# Nanobody design against a putative N-acetyltransferase from Rubrivivax

Target sequence: MPDRAPLLATRPATEQDLPWLALLRHGPDAAPPDGEALAALRVLLDGGAIVLVDGLPGGLLRVHRGSRDWAIQQVQLLPQYRRAGIGSRLIAEVLAEARRDGARVSLSVLKTNPALSLYERLGFTITAECENGYSMRAV

Starting nanobody, numbered sequentially along the chain: EVQLVESGGGLVQAGGSLGLSCSASGLSYFNNESGWYRQAPGKQREFVARIFFNGFTNYADTVKGRFTISRDNAKNTVYLQMNSLKPEDTAVYYCSSNVDLGDYYWGQGTLVTVSS

The two are predicted to dock like this:
């Protein structure tokens, strides 16, 4: 049995993804979003990409790609995909893409977030600190 | 619990200026991205300006050169300075922010009315 990691891909988010984005944010038992909640969700379409896991929607990735400085804005996955190393693979691919373009990648993280050690293993180092959080960067 | 509170909205004549503030609690000093959006009656909410944690800024074409976003980390506050206001800038202005690459939080909005 060839035991392989799931296939990951991204595609731009569209209006048709709004019900699914509501599920991603609020869970399957949440009421359908209304006008104010829909307006907030539509913001995610600006620069957002749906993460596909074996062809099925599994998350949201938002990255601001400046000329030399990229910022990871959001990495959110459905609960069932959080244990398969998918988040680290997504961030590693952003880093590889940025490296090919000569850009560095930054993000911010709360000091209490357990992902801090993952970001350090991926090559991020702390560049600024405040009371509750860090700014991090990878070259 | 994260709370965002906008202030500074009001009535202003065309050509005038207005400054908006967004104070955050529960985030303390720092967020990944903060921004301003606006929604005019009968229209979809649209992007106005954003500021990233590293200080880079990004503006909608319709406000570029007239609006300036800034941040004061010590006050945990994001500002929008709006100059050369036009009637088409009339809208409810919302601030937004996110933490840990996760959910975005929204304020309740502040109304800006620009009369001719």
């Amino acid at each position: 049995m060839p035991d392989r990691a799931p296939l990951l891909a991204t595609r731009p988010a569209t209006e048709q993804d709004l019900p699914w984005l509501a599920l991603l944010r609020h869970g399957p038992d949440a009421a359908p979003p209304d006008g104010e909640a829909l307006a907030a969700l539509r913001v995610l379409l600006d620069g957002g990409a749906i993460v596909l896991v074996d062809g099925l929607p599994g998350g949201l990735l938002r990255v601001h790609r400046g000329s030399r400085d990229w910022a990871i804005q959001q990495v959110q996955l459905l609960p069932q995909y959080r244990r398969a190393g998918i988040g680290s693979r997504l961030i590693a691919e952003v880093l590889a893409e940025a490296r090919r373009d000569g850009a560095r990648v930054s993000l911010s993280v709360l000091k209490t977030n357990p992902a801090l050690s993952l970001y350090e293993r991926l090559g991020f180092t702390i560049t600024a600190e405040c009371e509750n959080g860090y700014s991090m960067r990878a070259v | 619990e994260v709370q965002l509170v906008e202030s500074g909205g009001g009535l202003v004549q065309a050509g005038g200026s207005l400054g908006l503030s967004c104070s955050a609690s529960g985030l303390s000093y720092f967020n990944n991205e903060s921004g301003w959006y606006r929604q005019a009656p009968g229209k979809q909410r649209e992007f106005v300006a954003r500021i990233f944690f590293n200080g880079f800024t990004n503006y909608a074409d319709t406000v570029k050169g007239r609006f300036t976003i800034s941040r004061d980390n010590a006050k945990n506050t994001v500002y929008l300075q709006m100059n050369s206001l036009k009637p088409e800038d009339t809208a409810v202005y919302y601030c937004s922010s996110n933490v840990d690459l996760g959910d975005y939080y929204w304020g309740q909005g502040t109304l800006v009315t620009v009369s001719s």

All structures and binding outcomes here are computational predictions, and none has been measured.

## Leucine in place of Phe52, histidine in place of Gly102

This candidate is predicted to bind less tightly than the starting design, the first incumbent. The binder's Phe52, in CDR2, rests against target His64, Ala71 and Gln73, while Gly102, in CDR3, hydrogen-bonds through its backbone to target Gln74. The candidate has no reliable pose, and the two changes cannot be judged separately.

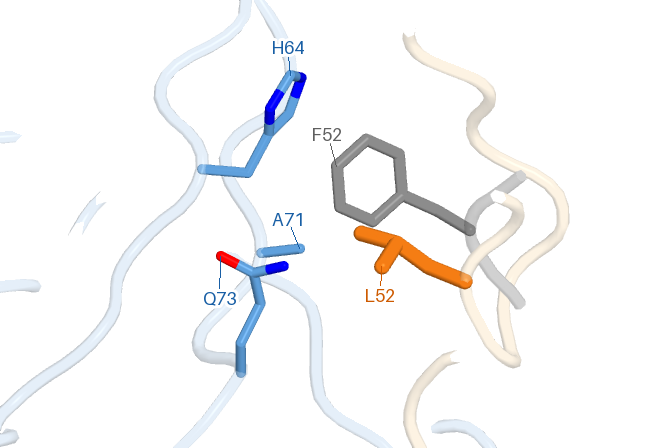
Leucine (orange, new) in place of binder Phe52 (gray, old), with target His64, Ala71 and Gln73 in blue. Each close-up shows one of several predicted models, with close polar atoms joined by dashes; a bond that most other predictions lack is treated as absent in the text.

## Phenylalanine in place of Tyr29, isoleucine in place of Gly102

The call for this pair is that predicted binding is down. The binder's Tyr29, in CDR1, only grazes target Cys130. Isoleucine adds a branched side chain where the binder's backbone meets target Gln74, which may crowd the site, but the placement is uncertain and either change could be responsible.

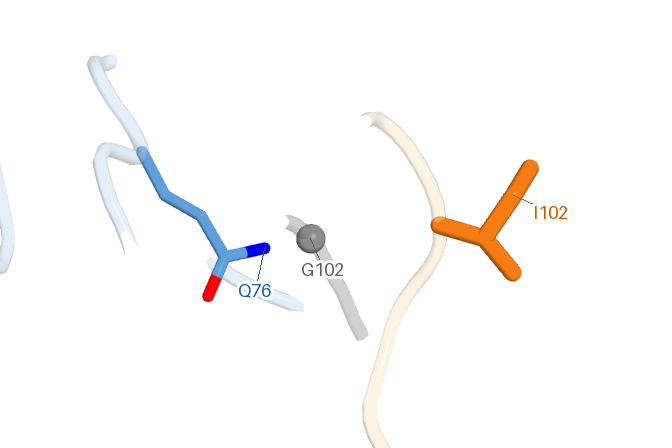
Isoleucine in place of Gly102, overlaid on the incumbent's pose near target Gln76.

## Proline in place of Phe53

Proline here is likely detrimental to binding, relative to the incumbent. The binder's Phe53 lies across target strand residues Ser106, Leu107, Ser108 and Ser135. Proline removes the aromatic ring and restricts the backbone, perhaps in a way that CDR2, with its present sequence, cannot accommodate. No dependable pose emerges to confirm this.

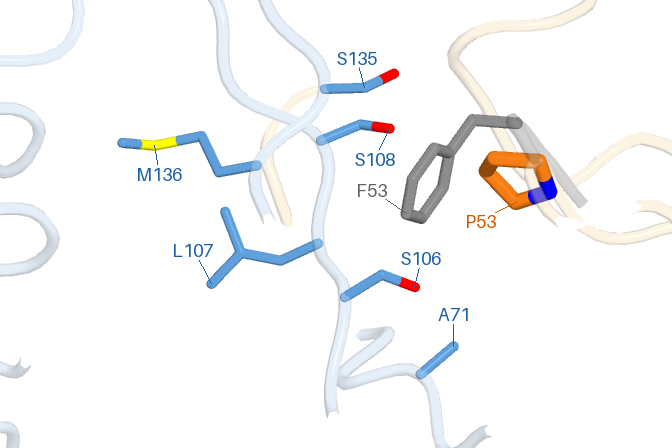
Proline in place of Phe53, with target Ser106, Leu107, Ser108 and Ser135.

## Leucine in place of Gly102

With this change alone, modelled binding appears diminished. The backbone hydrogen bond to target Gln74 can no longer be assigned, because the complex is poorly defined. Every candidate replacing Gly102 has lost ground, and this one isolates the position, suggesting that CDR3 needs glycine's small size or backbone freedom here.

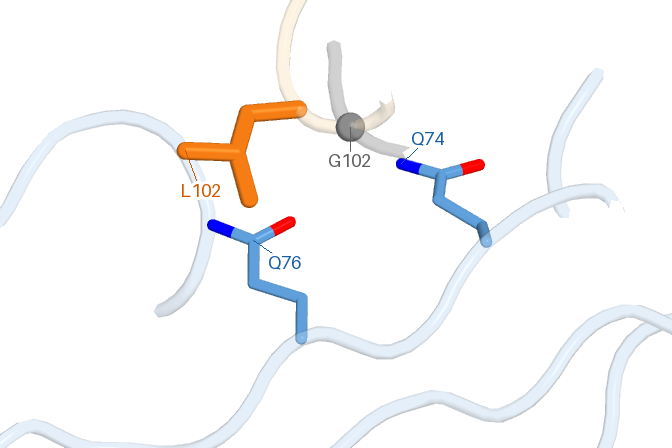
Leucine in place of Gly102, beside target Gln74 and Gln76.

## Serine in place of Val99

For this candidate, predicted binding is lower. The binder's Val99 makes a nonpolar contact from CDR3 to target Leu110. Serine is smaller and polar, so it probably covers that leucine less well, although the model cannot place the candidate with confidence.

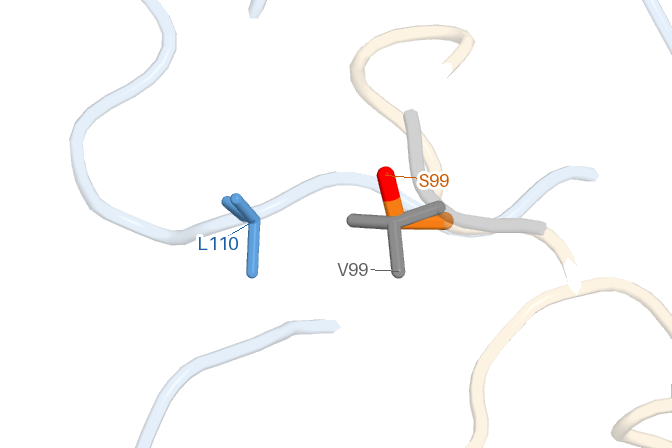
Serine in place of Val99, overlaid on the incumbent's pose beside target Leu110.

## Glycine in place of Ser28, leucine in place of Asp100

The complex with both changes is computed to be less tight than the incumbent's. The binder's Ser28 hydrogen-bonds to target Asn132, and Asp100 to target Asn113 and the Leu110 backbone. Neither replacement can form side-chain hydrogen bonds, a plausible cost, but the pose is unresolved and neither change is isolated.

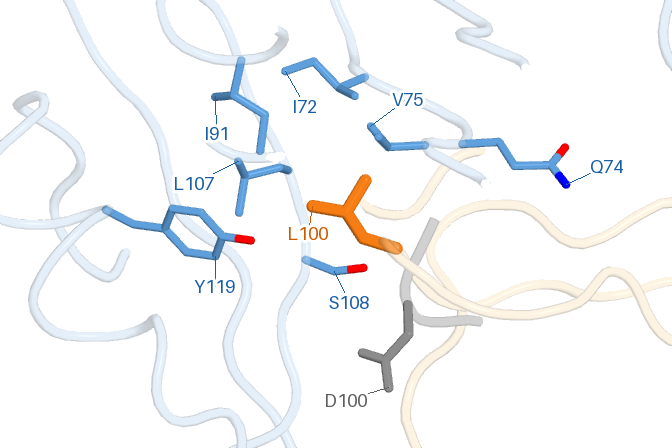
Leucine in place of Asp100, with target residues including Ile72, Val75, Leu107 and Tyr119.

## Leucine in place of Phe53

Here the call is that predicted binding is sharply up. Leucine keeps the contacts with target Ser106, Leu107 and Ser108 and gives up Ser135. In the binder's CDR1, Ser28 gains a backbone-to-backbone hydrogen bond with target Asn132, Phe30 reaches target Gly133, and Asn32 settles against target Gln73.

In exchange, binder Asn32 loses hydrogen bonds to target Ile72 and Ser108, and Phe52 leaves target Ala71. A smaller nonpolar side chain may let the neighboring loops seat better on these strands. This candidate replaces the starting design as the incumbent.

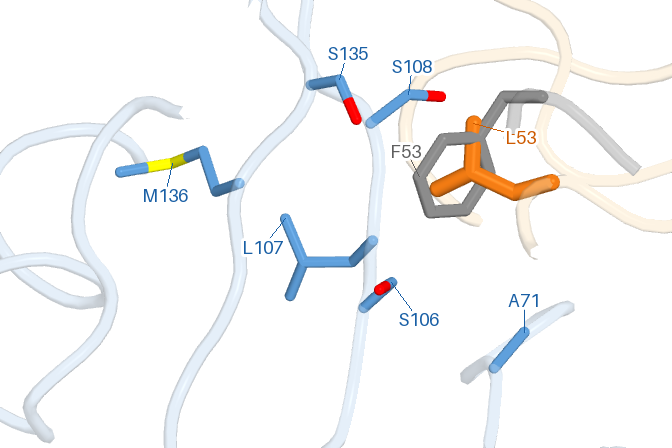
Leucine in place of Phe53, with target Ser106, Leu107, Ser108 and Ser135.

## Leucine in place of Arg50

This change is likely to be very detrimental to binding. The binder's Arg50, in CDR2, forms a salt bridge with target Asp46 but also sits near the like-charged target Arg62. Leucine removes both attraction and repulsion, and leaves no credible pose. The salt bridge seems to be worth more than the repulsion costs.

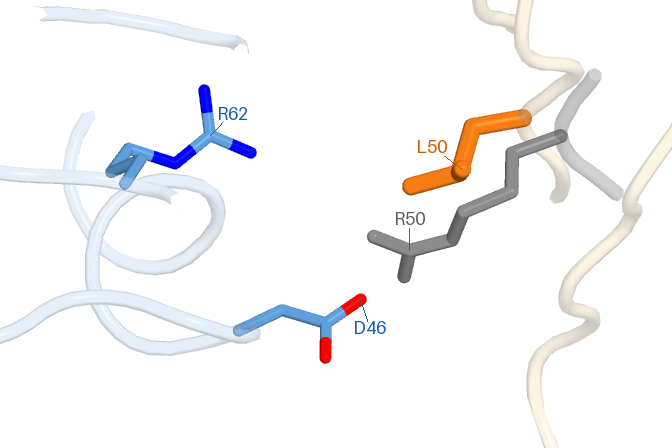
Leucine in place of Arg50, near target Asp46 and Arg62.

## Phenylalanine in place of Tyr104

With phenylalanine at this CDR3 position, predicted binding appears essentially unaffected. The ring still lies against target Val43, Arg62 and Gln74, and the backbone still bonds to target Arg25. The hydrogen bond to target Arg62 and the contact with Leu44 disappear, suggesting that the hydroxyl adds little. The incumbent keeps its tyrosine.

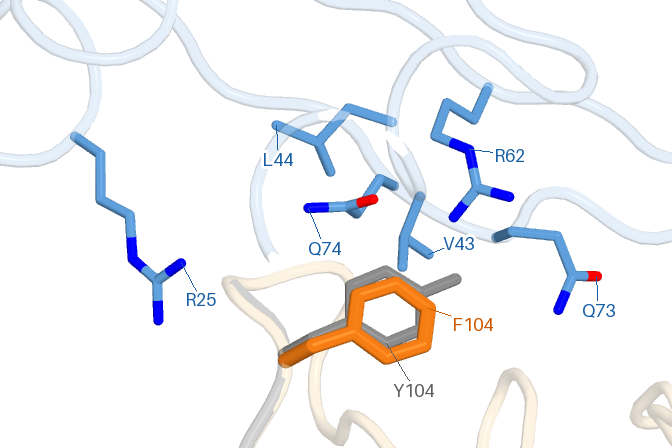
Phenylalanine in place of Tyr104, among target Arg25, Val43, Leu44, Arg62 and Gln74.

## Phenylalanine in place of Tyr29

For this change on its own, computed binding is much lower. In the incumbent, Tyr29 leans on target Leu110, a contact that phenylalanine should also be able to make. Yet the candidate finds no convincing placement, and the contacts do not explain why this hydroxyl matters.

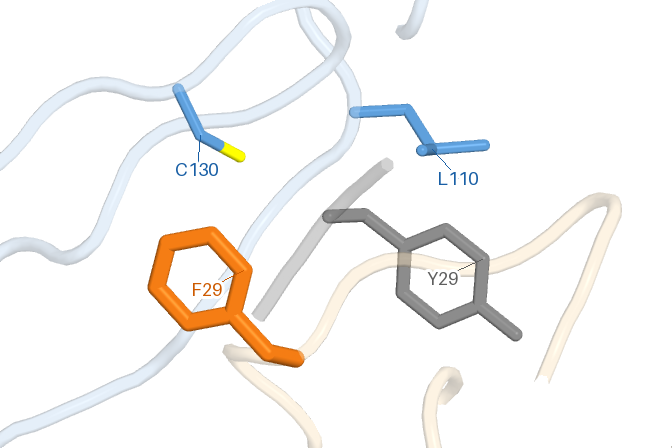
Phenylalanine in place of Tyr29, overlaid on the incumbent's pose with target Leu110 and Cys130.

## Phenylalanine in place of Leu27, serine in place of Asp100

This candidate is expected to bind far less tightly than the incumbent. The binder's Leu27, in CDR1, touches target Asn132, while Asp100 sits against target Val109, Leu110 and Asn113. Serine may be too short to keep aspartate's hydrogen bonds, or phenylalanine too bulky for its site. With no trustworthy pose, both readings remain open.

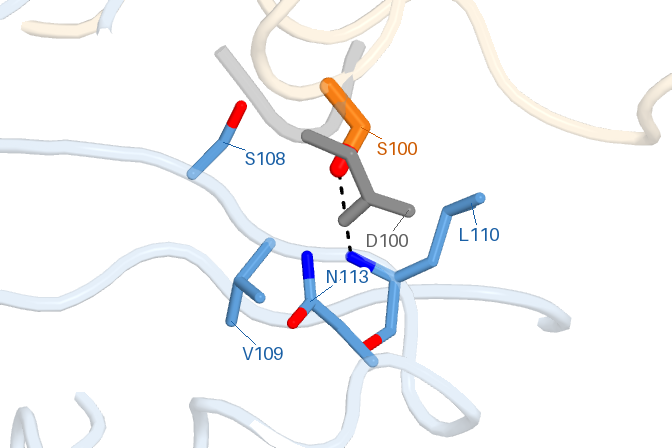
Serine in place of Asp100, with target Ser108, Val109, Leu110 and Asn113.

## Tryptophan in place of both Leu53 and Phe56

The call for the two tryptophans is that predicted binding is steeply down. In the incumbent, Leu53 meets the target strand from Ser106 to Ser108, and Phe56 contacts target His64 and Gly66. The larger rings may overcrowd CDR2's side of the interface, but the complex is too uncertain to implicate either one.

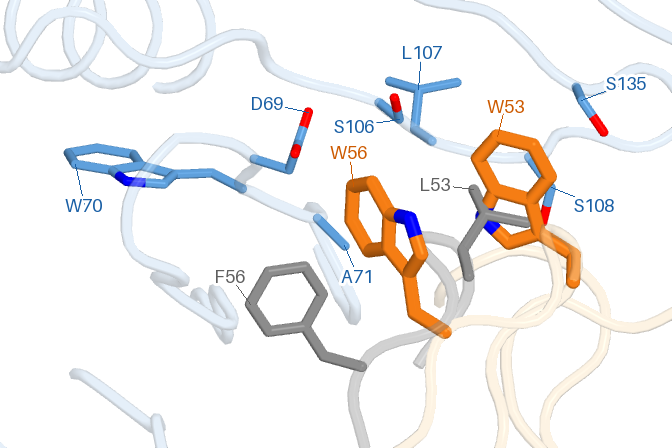
Tryptophan in place of Leu53 and Phe56, with target residues including Asp69, Trp70, Ala71 and Ser106.

## Tyrosine in place of Leu53

Relative to the incumbent, tyrosine is likely to harm binding severely. No reliable arrangement replaces leucine's fit against target Ser106, Leu107 and Ser108. Since phenylalanine also does much worse than leucine, this strand surface seems poorly suited to a large aromatic at binder position 53.

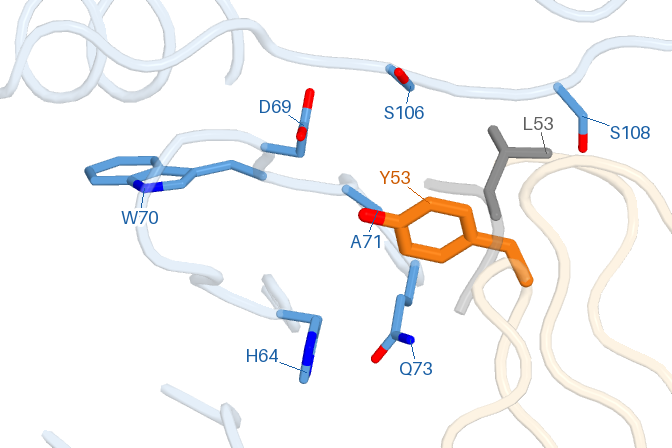
Tyrosine in place of Leu53, with target residues including His64, Ala71, Ser106 and Ser108.

## Glycine in place of Asn54

In the presence of glycine here, modelled binding appears enhanced. The binder's Asn54, in CDR2, hydrogen-bonds to the backbone of target Asp69 and touches Ala71, whereas glycine only brushes target Ser135.

The gains lie elsewhere: binder Asn32 bonds to the target Gln73 backbone and contacts Ser108, and binder Glu33 rests on Gln73. Meanwhile, Ser28 loses its backbone bond with target Asn132, and Phe30 loses its bond to target Ser108 and its contact with Ala128. Glycine's flexibility may allow a better overall fit. The change is carried forward with Leu53.

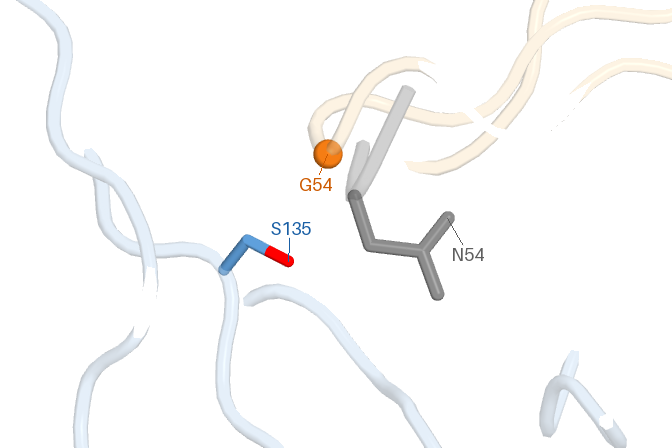
Glycine in place of Asn54 near target Ser135, with the preceding binder overlaid on the candidate's pose.

## Proline in place of Leu53, aspartate in place of Gly55

For this pair, predicted binding is higher. The incumbent's Leu53 touches target Ser108, Cys130, Tyr134 and Ser135, while proline sits on Leu107 and Ser108. Binder position 55 has no persistent target contact before or after. Binder Asn32 trades packing against target Ser108 for a backbone hydrogen bond to it, Arg45 gains target Ala39, and Phe52 takes over from Phe56 at target His64.

Proline was unfavorable in the starting loop, so Gly54 or Asp55 may help the backbone accommodate it. Neither new change can be credited alone, and both enter the incumbent.

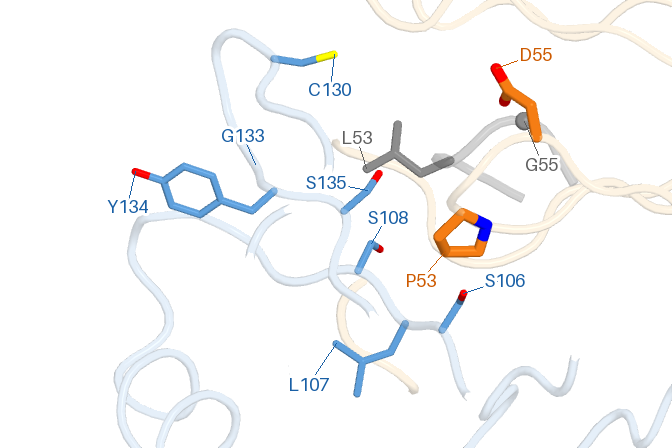
Proline in place of Leu53 and aspartate in place of Gly55, with target residues including Leu107, Ser108, Cys130 and Ser135.

## Isoleucine in place of Leu101

The isoleucine complex is predicted to be far less tight than the incumbent's. The binder's Leu101, in CDR3, nestles among target Ile72, Gln74, Val75 and Leu107, and its backbone pairs with that of Val75. Isoleucine is similarly nonpolar but branches closer to the backbone, which may disturb both packing and pairing. Its own pose is undetermined, and leucine stays.

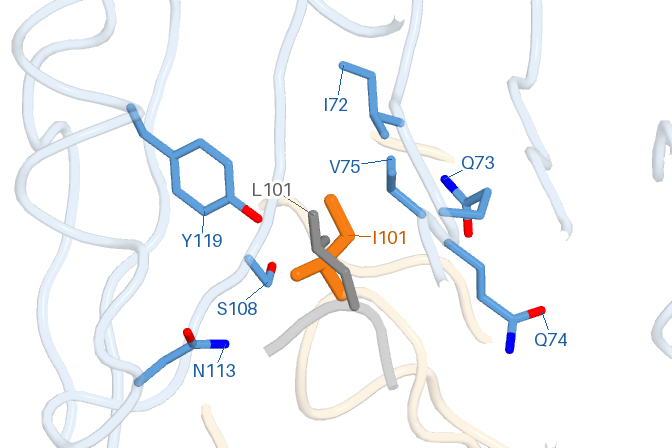
Isoleucine in place of Leu101, with target residues including Ile72, Gln74, Val75 and Tyr119.

## Asparagine in place of Asp103

The call for asparagine is that computed binding is down. The binder's Asp103, in CDR3, lies against target Arg25 and hydrogen-bonds to Gln76, while asparagine only skims Arg25. Binder Phe30 and Leu101 gain contacts around target Val109, but Asn31 loses its hydrogen bond to target Ser108, and Asn32 those to the backbone of target Ile72 and Gln73. The negative charge probably helps hold CDR3 near the arginine, and aspartate is retained.

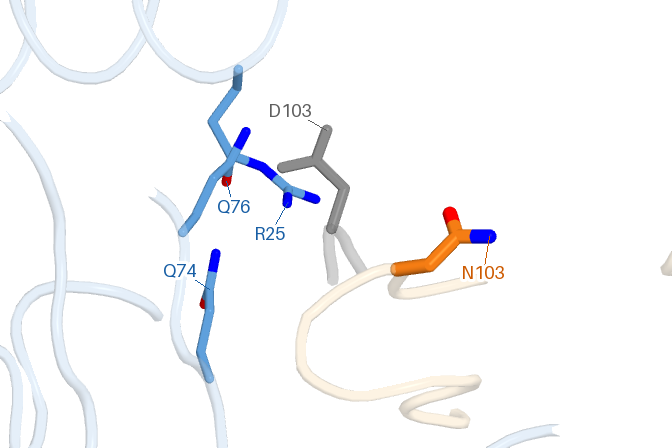
Asparagine in place of Asp103, with target Arg25, Gln74 and Gln76.

## Proline, glycine and aspartate in place of Phe53, Asn54 and Gly55

The best design overall carries these three CDR2 changes. It is predicted to bind far better than the starting nanobody, with a confidently modelled interface.

Final sequence: EVQLVESGGGLVQAGGSLGLSCSASGLSYFNNESGWYRQAPGKQREFVARIFPGDFTNYADTVKGRFTISRDNAKNTVYLQMNSLKPEDTAVYYCSSNVDLGDYYWGQGTLVTVSS

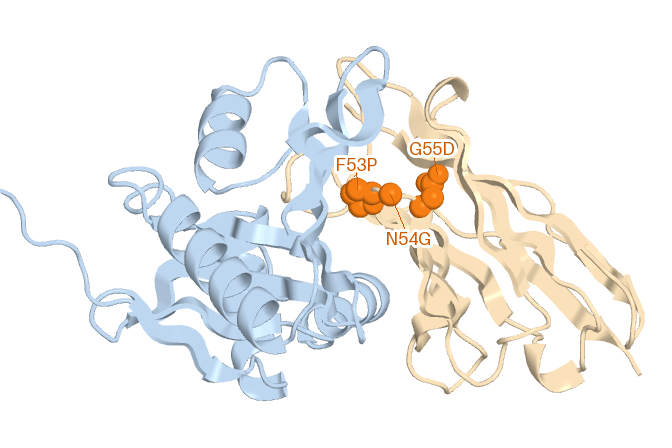
The whole complex, with the target pale blue, the binder pale orange and the side chains that differ from the start as orange spheres.

## What the predictions favor against this target

The predictions favor a CDR3 that closely follows the target's strands: nonpolar Val99 on target Leu110, leucine's particular shape at 101, glycine at 102, and an acidic residue at 103 near target Arg25. Binder Asp100 supplies hydrogen bonds worth keeping, though it is only changed in pairs. At binder position 104, tyrosine and phenylalanine serve about equally.

In CDR2, they favor Arg50 opposite target Asp46, glycine at 54, and a compact side chain at 53, either leucine or, alongside Gly54 and Asp55, proline. In CDR1, tyrosine is preferred to phenylalanine at 29 for unclear reasons. The modelled interface also rests on binder Phe30 near target Cys130, Asn32 bonding to the target's strands, Phe52 on target His64, and framework Tyr37 and Trp106 on target Val43, although none is tested alone.

The changes to avoid are large aromatics at binder position 53, bulky residues at 102, isoleucine at 101, serine at 99 and loss of charge at 50 or 103. Even conservative swaps can be costly in these predictions, and a change rejected in one loop sequence can merit another look once its neighbors differ.